Side-chain replacements in a minibinder against thioredoxin-1-like isoform X1

The target was thioredoxin-1-like isoform X1 from Neobatrachia.

Target sequence: MAVTHVKDMEELNRHIKCPGNHLLVVTFSSPNCGPCRPVPGCLAALCEEMPDIKFVKVDVGKNDEFTKHFKLKGVPAFFFFRNGDCKYQFEGGNMGFFRKTVEEWRFKTHCS

Starting binder sequence: MIVKAVDYNGKIHTVEILKIEKKGKREYALARFASEKKPRLLIYIRYREDKKLKKALYDKKSGISYKVLQ

Structure prediction before any mutation:
Amino acid sequence: MAVTHVKDMEELNRHIKCPGNHLLVVTFSSPNCGPCRPVPGCLAALCEEMPDIKFVKVDVGKNDEFTKHFKLKGVPAFFFFRNGDCKYQFEGGNMGFFRKTVEEWRFKTHCS
Amino acid sequence: MIVKAVDYNGKIHTVEILKIEKKGKREYALARFASEKKPRLLIYIRYREDKKLKKALYDKKSGISYKVLQ
């Protein structure tokens, strides 16, 4: 129900590797990021609306481990995982596009 | 009512929805899968895709979603 906040790579990897067919949406953000401002509200609303999706938020602030590992070119960045595999990713603060993308991947089967 | 629903792997299930009830902000379906004797209590999801209203069943215990076929 609530957005999960993750602070280290080990915790994030546990969520990515968690078994199940659920969509996992990982958001990378920073408190010093203007375009990240609408992200918390959007994540909270989607998490409330869509109980079948796991939302994880990662603060990349002072820790460049996430930036290096995921090769982030900027924040906010959004990664979409299913069954441990990254199916899609993008960066940018367009919350309309983000919602549309979440909806597109929500019930997508691997048979398409 | 009886529906067909597809899981992520493309397997189609025949599912009897015995009742639907609202508890708080969630709707729940008591659903009996044809392959099982006991019904399951699943989250009943109404959503919009390409301007069409669609439905899914979500099993919180397994993390599996079943997209109801029209």

All structures and effects on binding described here were computed rather than measured.

1. The I45Y candidate was set against the starting design, which served as the reference (the best design so far), and its predicted binding was inferior. Ile45, on binder strand 4, had rested against the target's Asp52 and Phe107. With tyrosine there, the binder could not be placed reliably on the target. The larger ring may have crowded a space that suited a compact, branched side chain.

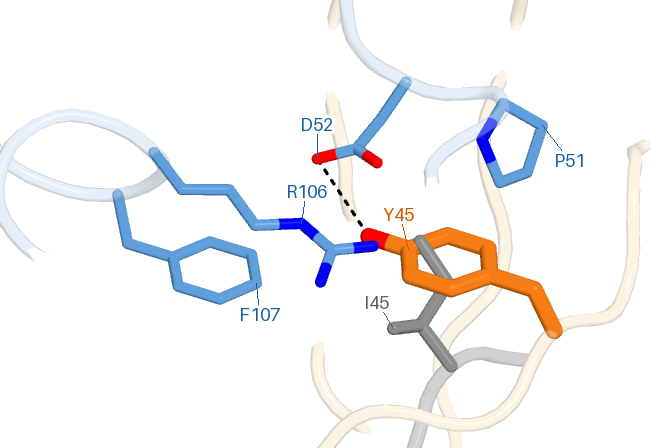
I45Y is shown with the old side chain in gray, the new one in orange, and target residues Pro51, Asp52, Arg106 and Phe107 in blue. Only one of the repeated predictions is pictured each time, with dashes for its possible hydrogen bonds; a bond that most other predictions lack is treated as absent in the text.

2. The binder bearing R26E and Y58L fell far short of the reference in predicted binding. Arg26, on binder strand 3, had hydrogen-bonded to the backbone of target Glu48 and leaned on target Pro51, while Tyr58, on binder strand 5, had covered the target's Pro51 and Asp52. No dependable complex emerged. Glutamate cannot donate arginine's hydrogen bond and leucine offers less surface than tyrosine, so either replacement could have contributed.

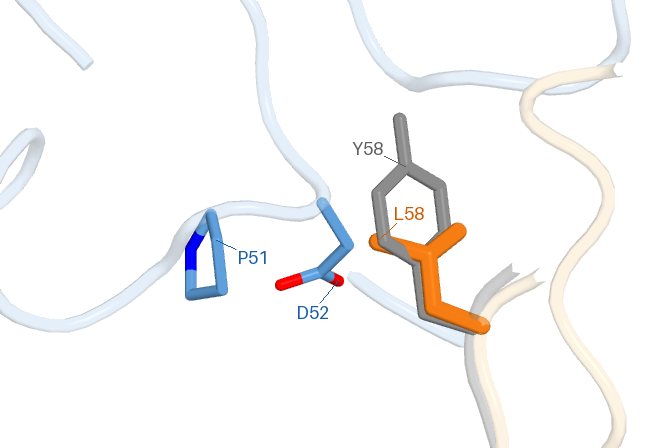
Y58L is shown beside target Pro51 and Asp52, with the candidate laid onto the reference's pose.

3. Compared with the reference, Y8L produced tighter predicted binding. Tyr8, in a binder loop, had touched the target's Asn21, Arg82, Lys108, Thr109 and His110. Leucine kept the backbone hydrogen bond to target His110 and packed against target Asn21 and Phe107. Elsewhere, binder Asn9 gained a hydrogen bond to target Asn83, and target Asn21 acquired a backbone bond with binder Gly63 and a contact with binder Ile64, although binder Ser65 left target Phe107. The smaller hydrophobic side chain probably let the neighboring segments settle more favorably. This candidate became the reference.

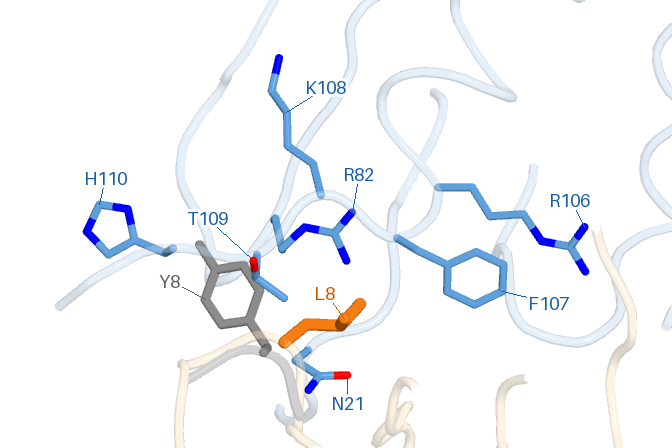
Y8L is shown among target Asn21, Arg82 and the stretch from Arg106 to His110.

4. N9Q pushed predicted binding downward. The binder's Asn9 had hydrogen-bonded to target Asn83, whereas glutamine only grazed that residue. Binder Ser65 regained its contact with target Phe107, but this did not compensate. Both side chains end in an amide, so glutamine's extra methylene probably put the same chemical group in a less useful place.

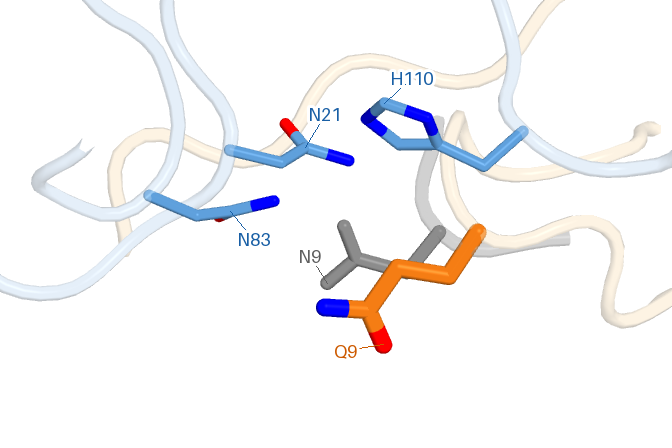
N9Q is shown near target Asn21, Asn83 and His110.

5. For the replacement Y47N, the computed verdict was strongly destabilizing for binding. Tyr47, on binder strand 4, had lain against target Phe107, and the asparagine candidate had no well-defined position on the target. A short polar amide was probably a poor substitute for a broad ring beside this hydrophobic residue.

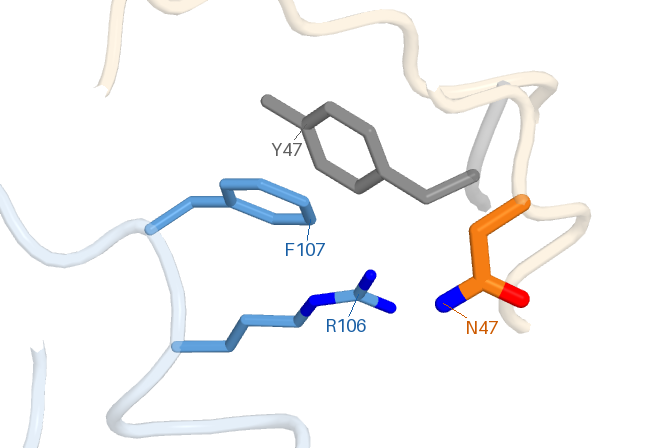
Y47N is shown beside target Arg106 and Phe107.

6. Applied to the reference, I45G and I64A heavily disfavored predicted binding. Binder Ile45 had contacted the target's Asp52 and Phe107, and Ile64, on binder strand 6, had contacted target Asn21. The new complex was too uncertain to interpret. Both replacements removed hydrophobic surface, and glycine also tends to destabilize strands, so their effects could not be separated. Together with I45Y, the result was consistent with a need for medium bulk at binder position 45.

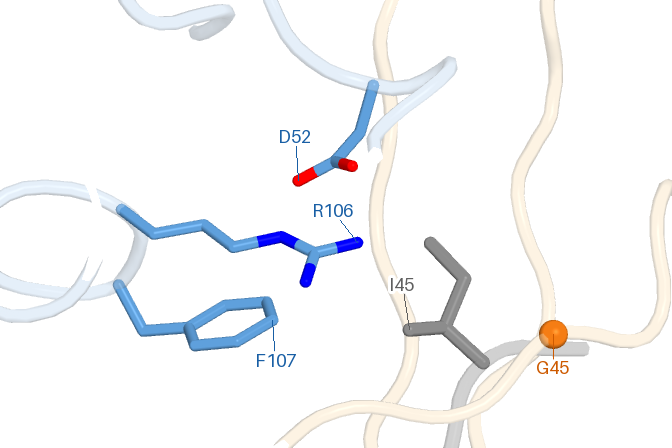
I45G is shown with target Asp52, Arg106 and Phe107.

7. The candidate with G10I and K67A was compared with the reference, and its modelled binding proved far inferior. Gly10, on binder strand 2, had no lasting contact with the target, but Lys67, on binder strand 6, had packed against target Phe107 and hydrogen-bonded to its backbone. The candidate gave no trustworthy bound arrangement. Losing the lysine's contacts may have mattered, or isoleucine may have strained a backbone shape that glycine allowed.

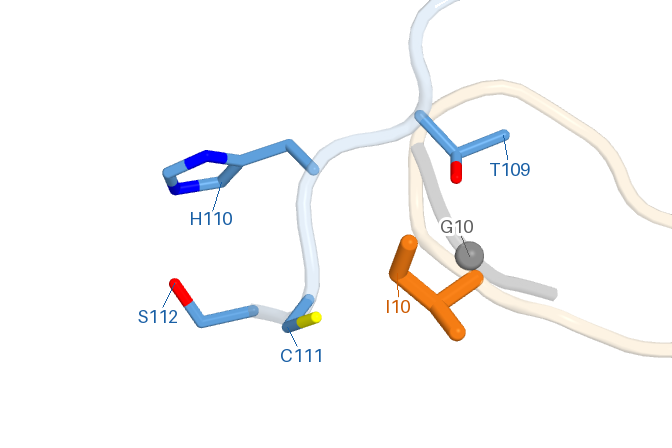
G10I is shown near target Thr109, His110, Cys111 and Ser112, with the candidate superimposed on the reference's pose.

8. The binder bearing L8Q underperformed the reference in predicted binding. Glutamine retained the backbone hydrogen bond to target His110 but gave up leucine's packing against target Asn21 and Phe107. Binder Asn9 also lost its bond to target Asn83, and binder Gly63 its backbone bonds to target Asn21 and His22, while binder Ser65 returned to target Phe107. Leucine's nonpolar packing therefore seemed to support the surrounding hydrogen bonds.

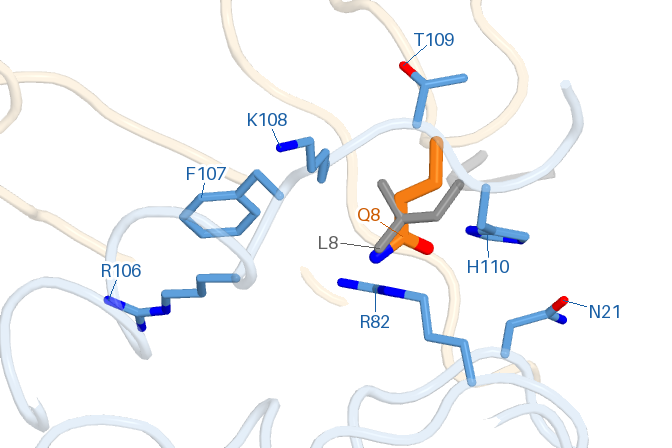
L8Q is shown among target Asn21, Arg82, Phe107 and His110.

9. Relative to the reference, D7N produced tighter computed binding. Asp7, on binder strand 1, had only brushed the target's Asn21 and Thr109, whereas asparagine formed a hydrogen bond to Asn21. The two side chains are nearly the same size, but the neutral amide can donate hydrogen bonds as well as accept them. That apparently outweighed the loss of the backbone bond between binder Leu8 and target His110. D7N was carried forward with Y8L as the new reference.

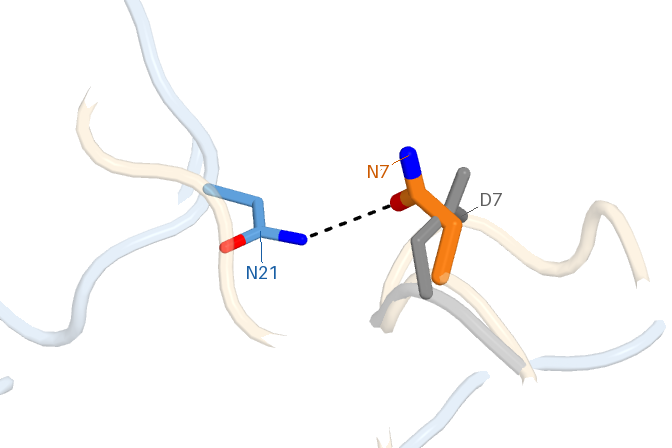
D7N is shown next to target Asn21.

10. G63R drove predicted binding sharply downward. Gly63, on binder strand 6, had paired its backbone with those of target Asn21 and His22, and this candidate could not be positioned with confidence. The contacts did not explain the result. One possibility was that the added positive charge was poorly tolerated among the binder's nearby lysines.

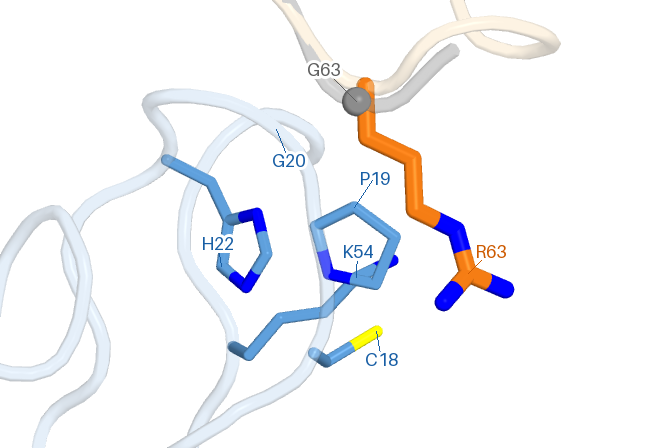
G63R is shown near target Cys18, Pro19, Gly20, His22 and Lys54, with the candidate laid onto the reference's pose.

11. The next candidate combined L8Y and N9K, and the predicted verdict was strongly destabilizing for binding. In the reference, binder Leu8 had nestled against the target's Asn21, Phe107 and Thr109, and binder Asn9 had bonded to target Asn83. No reliable binding geometry remained. Tyrosine had already fared worse than leucine at this position, and lysine probably could not reproduce the short amide's bond, but the share of each replacement was unknown.

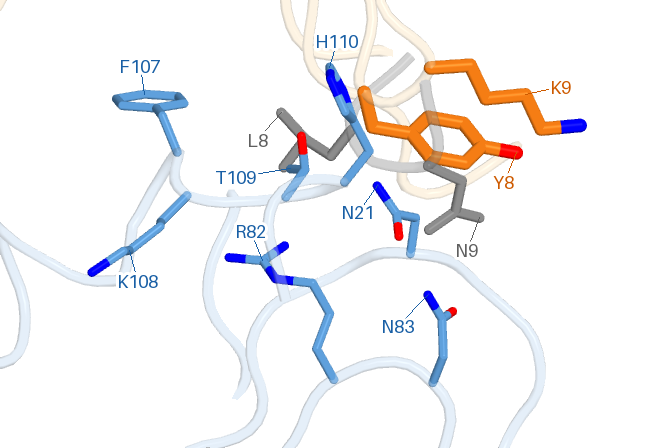
L8Y and N9K are shown with target Asn21, Arg82, Asn83 and the stretch from Phe107 to His110.

12. Introduced into the reference, L8N greatly disfavored modelled binding. Leucine had packed against target Asn21, Phe107 and Thr109, while asparagine left the binder's placement uncertain. Asparagine resembles leucine in shape but is polar, so this result, like L8Q, suggested that binder position 8 needed hydrophobic character as well as a suitable size.

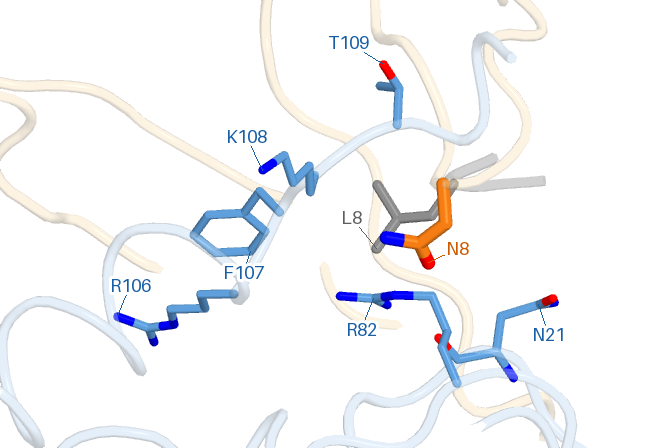
L8N is shown among target Asn21, Arg82, Phe107 and Thr109.

13. The E21I candidate was set against the reference, and its predicted binding was about the same. Neither the binder's Glu21, on strand 2, nor the isoleucine replacing it made a persistent contact with the target. That probably explained why exchanging a charged side chain for a hydrophobic one mattered so little. The replacement was not kept.

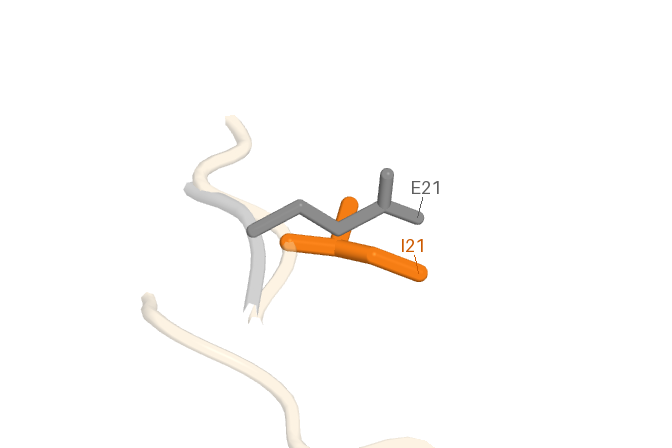
E21I is shown on the binder, with no target residue close enough to be drawn.

14. The binder bearing A56Y underperformed the reference by a wide margin in predicted binding. Ala56, on binder strand 5, had touched target Phe107. Tyrosine touched it too, but binder Ile45 lost its own contact with that residue. The bulky ring probably held the target's phenylalanine away from a surface that alanine had left accessible.

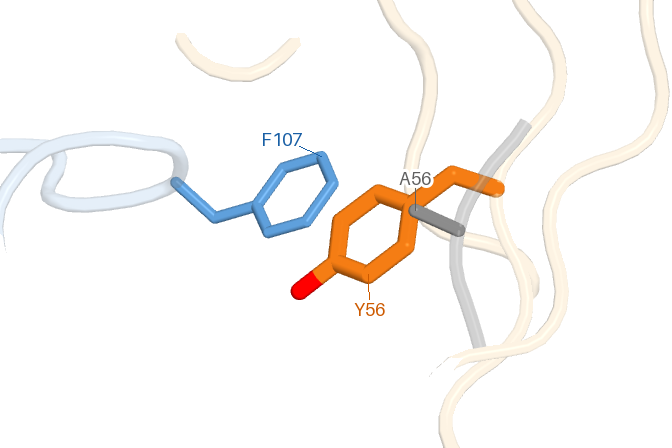
A56Y is shown against target Phe107.

15. Compared with the reference, N9K and S62K produced looser predicted binding. Binder Lys9 only skimmed target Asn83 and His110, without asparagine's hydrogen bond to Asn83. At binder loop position 62, serine and lysine alike made marginal contact with target Pro19 and Gly20. Binder Asn7 also lost its bond to target Asn21, while binder Leu8 recovered its backbone bond to target His110. The contact changes pointed toward N9K, although neither replacement was tested alone.

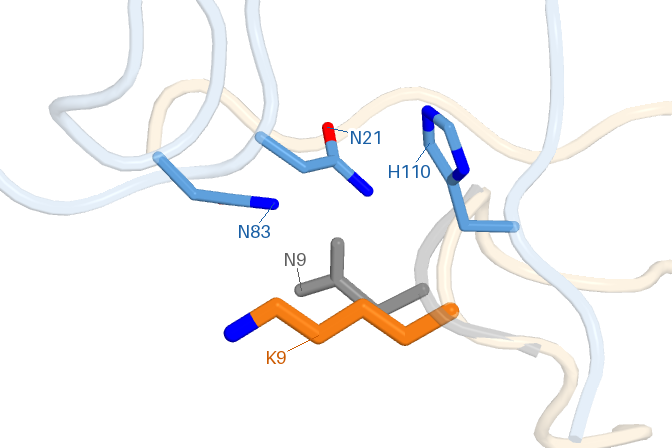
N9K is shown near target Asn21, Asn83 and His110.

16. Together, K61A and G63R pushed predicted binding sharply upward. Binder Arg63 preserved glycine's backbone bonds to target Asn21 and His22, and added packing against target Cys18 and His22 and a hydrogen bond to the backbone of target Pro19. Binder loop position 61 had no sustained target contact as either lysine or alanine. Because G63R alone had done so poorly against the same reference, K61A evidently mattered, perhaps by relieving repulsion or crowding near the arginine. Its effect without G63R was never tested. Both replacements were kept.

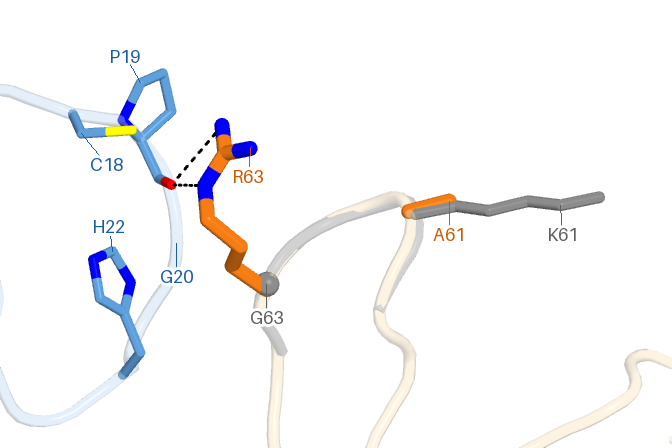
G63R and K61A are shown with target Cys18, Pro19, Gly20 and His22.

The best design overall was this last candidate, carrying D7N, Y8L, K61A and G63R. Its interface was modelled with confidence, and its predicted binding was far better than that of the starting design.

Final binder sequence: MIVKAVNLNGKIHTVEILKIEKKGKREYALARFASEKKPRLLIYIRYREDKKLKKALYDKASRISYKVLQ

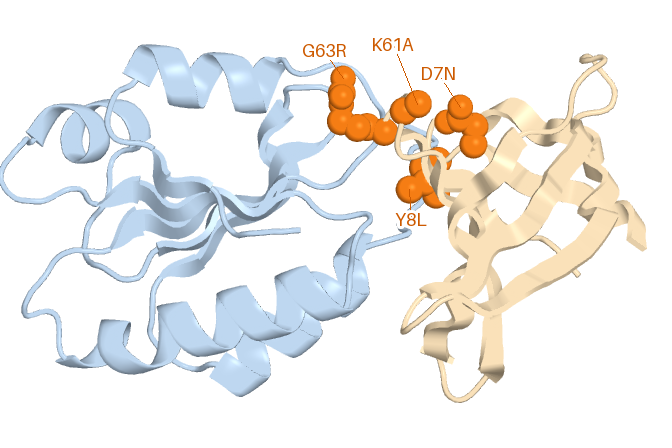
The whole final complex is shown with the target in pale blue, the binder in pale orange, and the side chains that differ from the start as orange spheres.

The predictions favored a binder whose strands laid a fitted hydrophobic surface over the target's Pro51, Asp52 and Phe107. Around target Phe107, that meant a medium aliphatic side chain at binder position 45, an aromatic one at 47 and a small one at 56, with binder Ser65 alongside. The binder's Ile43, Tyr58 and Arg26 covered target Pro51, and the arginine also bonded to the backbone of target Glu48. Preferences there were less certain, since binder Ile43 was never varied and the other two changed only together.

Along the target's loops, the predictions favored closely matched hydrogen bonds. Short neutral amides at binder positions 7 and 9 engaged target Asn21 and Asn83, with a hydrophobic leucine between them. Arginine at binder position 63 engaged target Cys18, Pro19, Asn21 and His22, beside binder Ile64 on target Asn21, but was favored only with the accompanying alanine at 61.

The predictions argued against bulky rings at binder positions 8, 45 and 56, polar amides at 8 and 47, longer side chains at 9, and arginine at 63 while lysine remained at 61.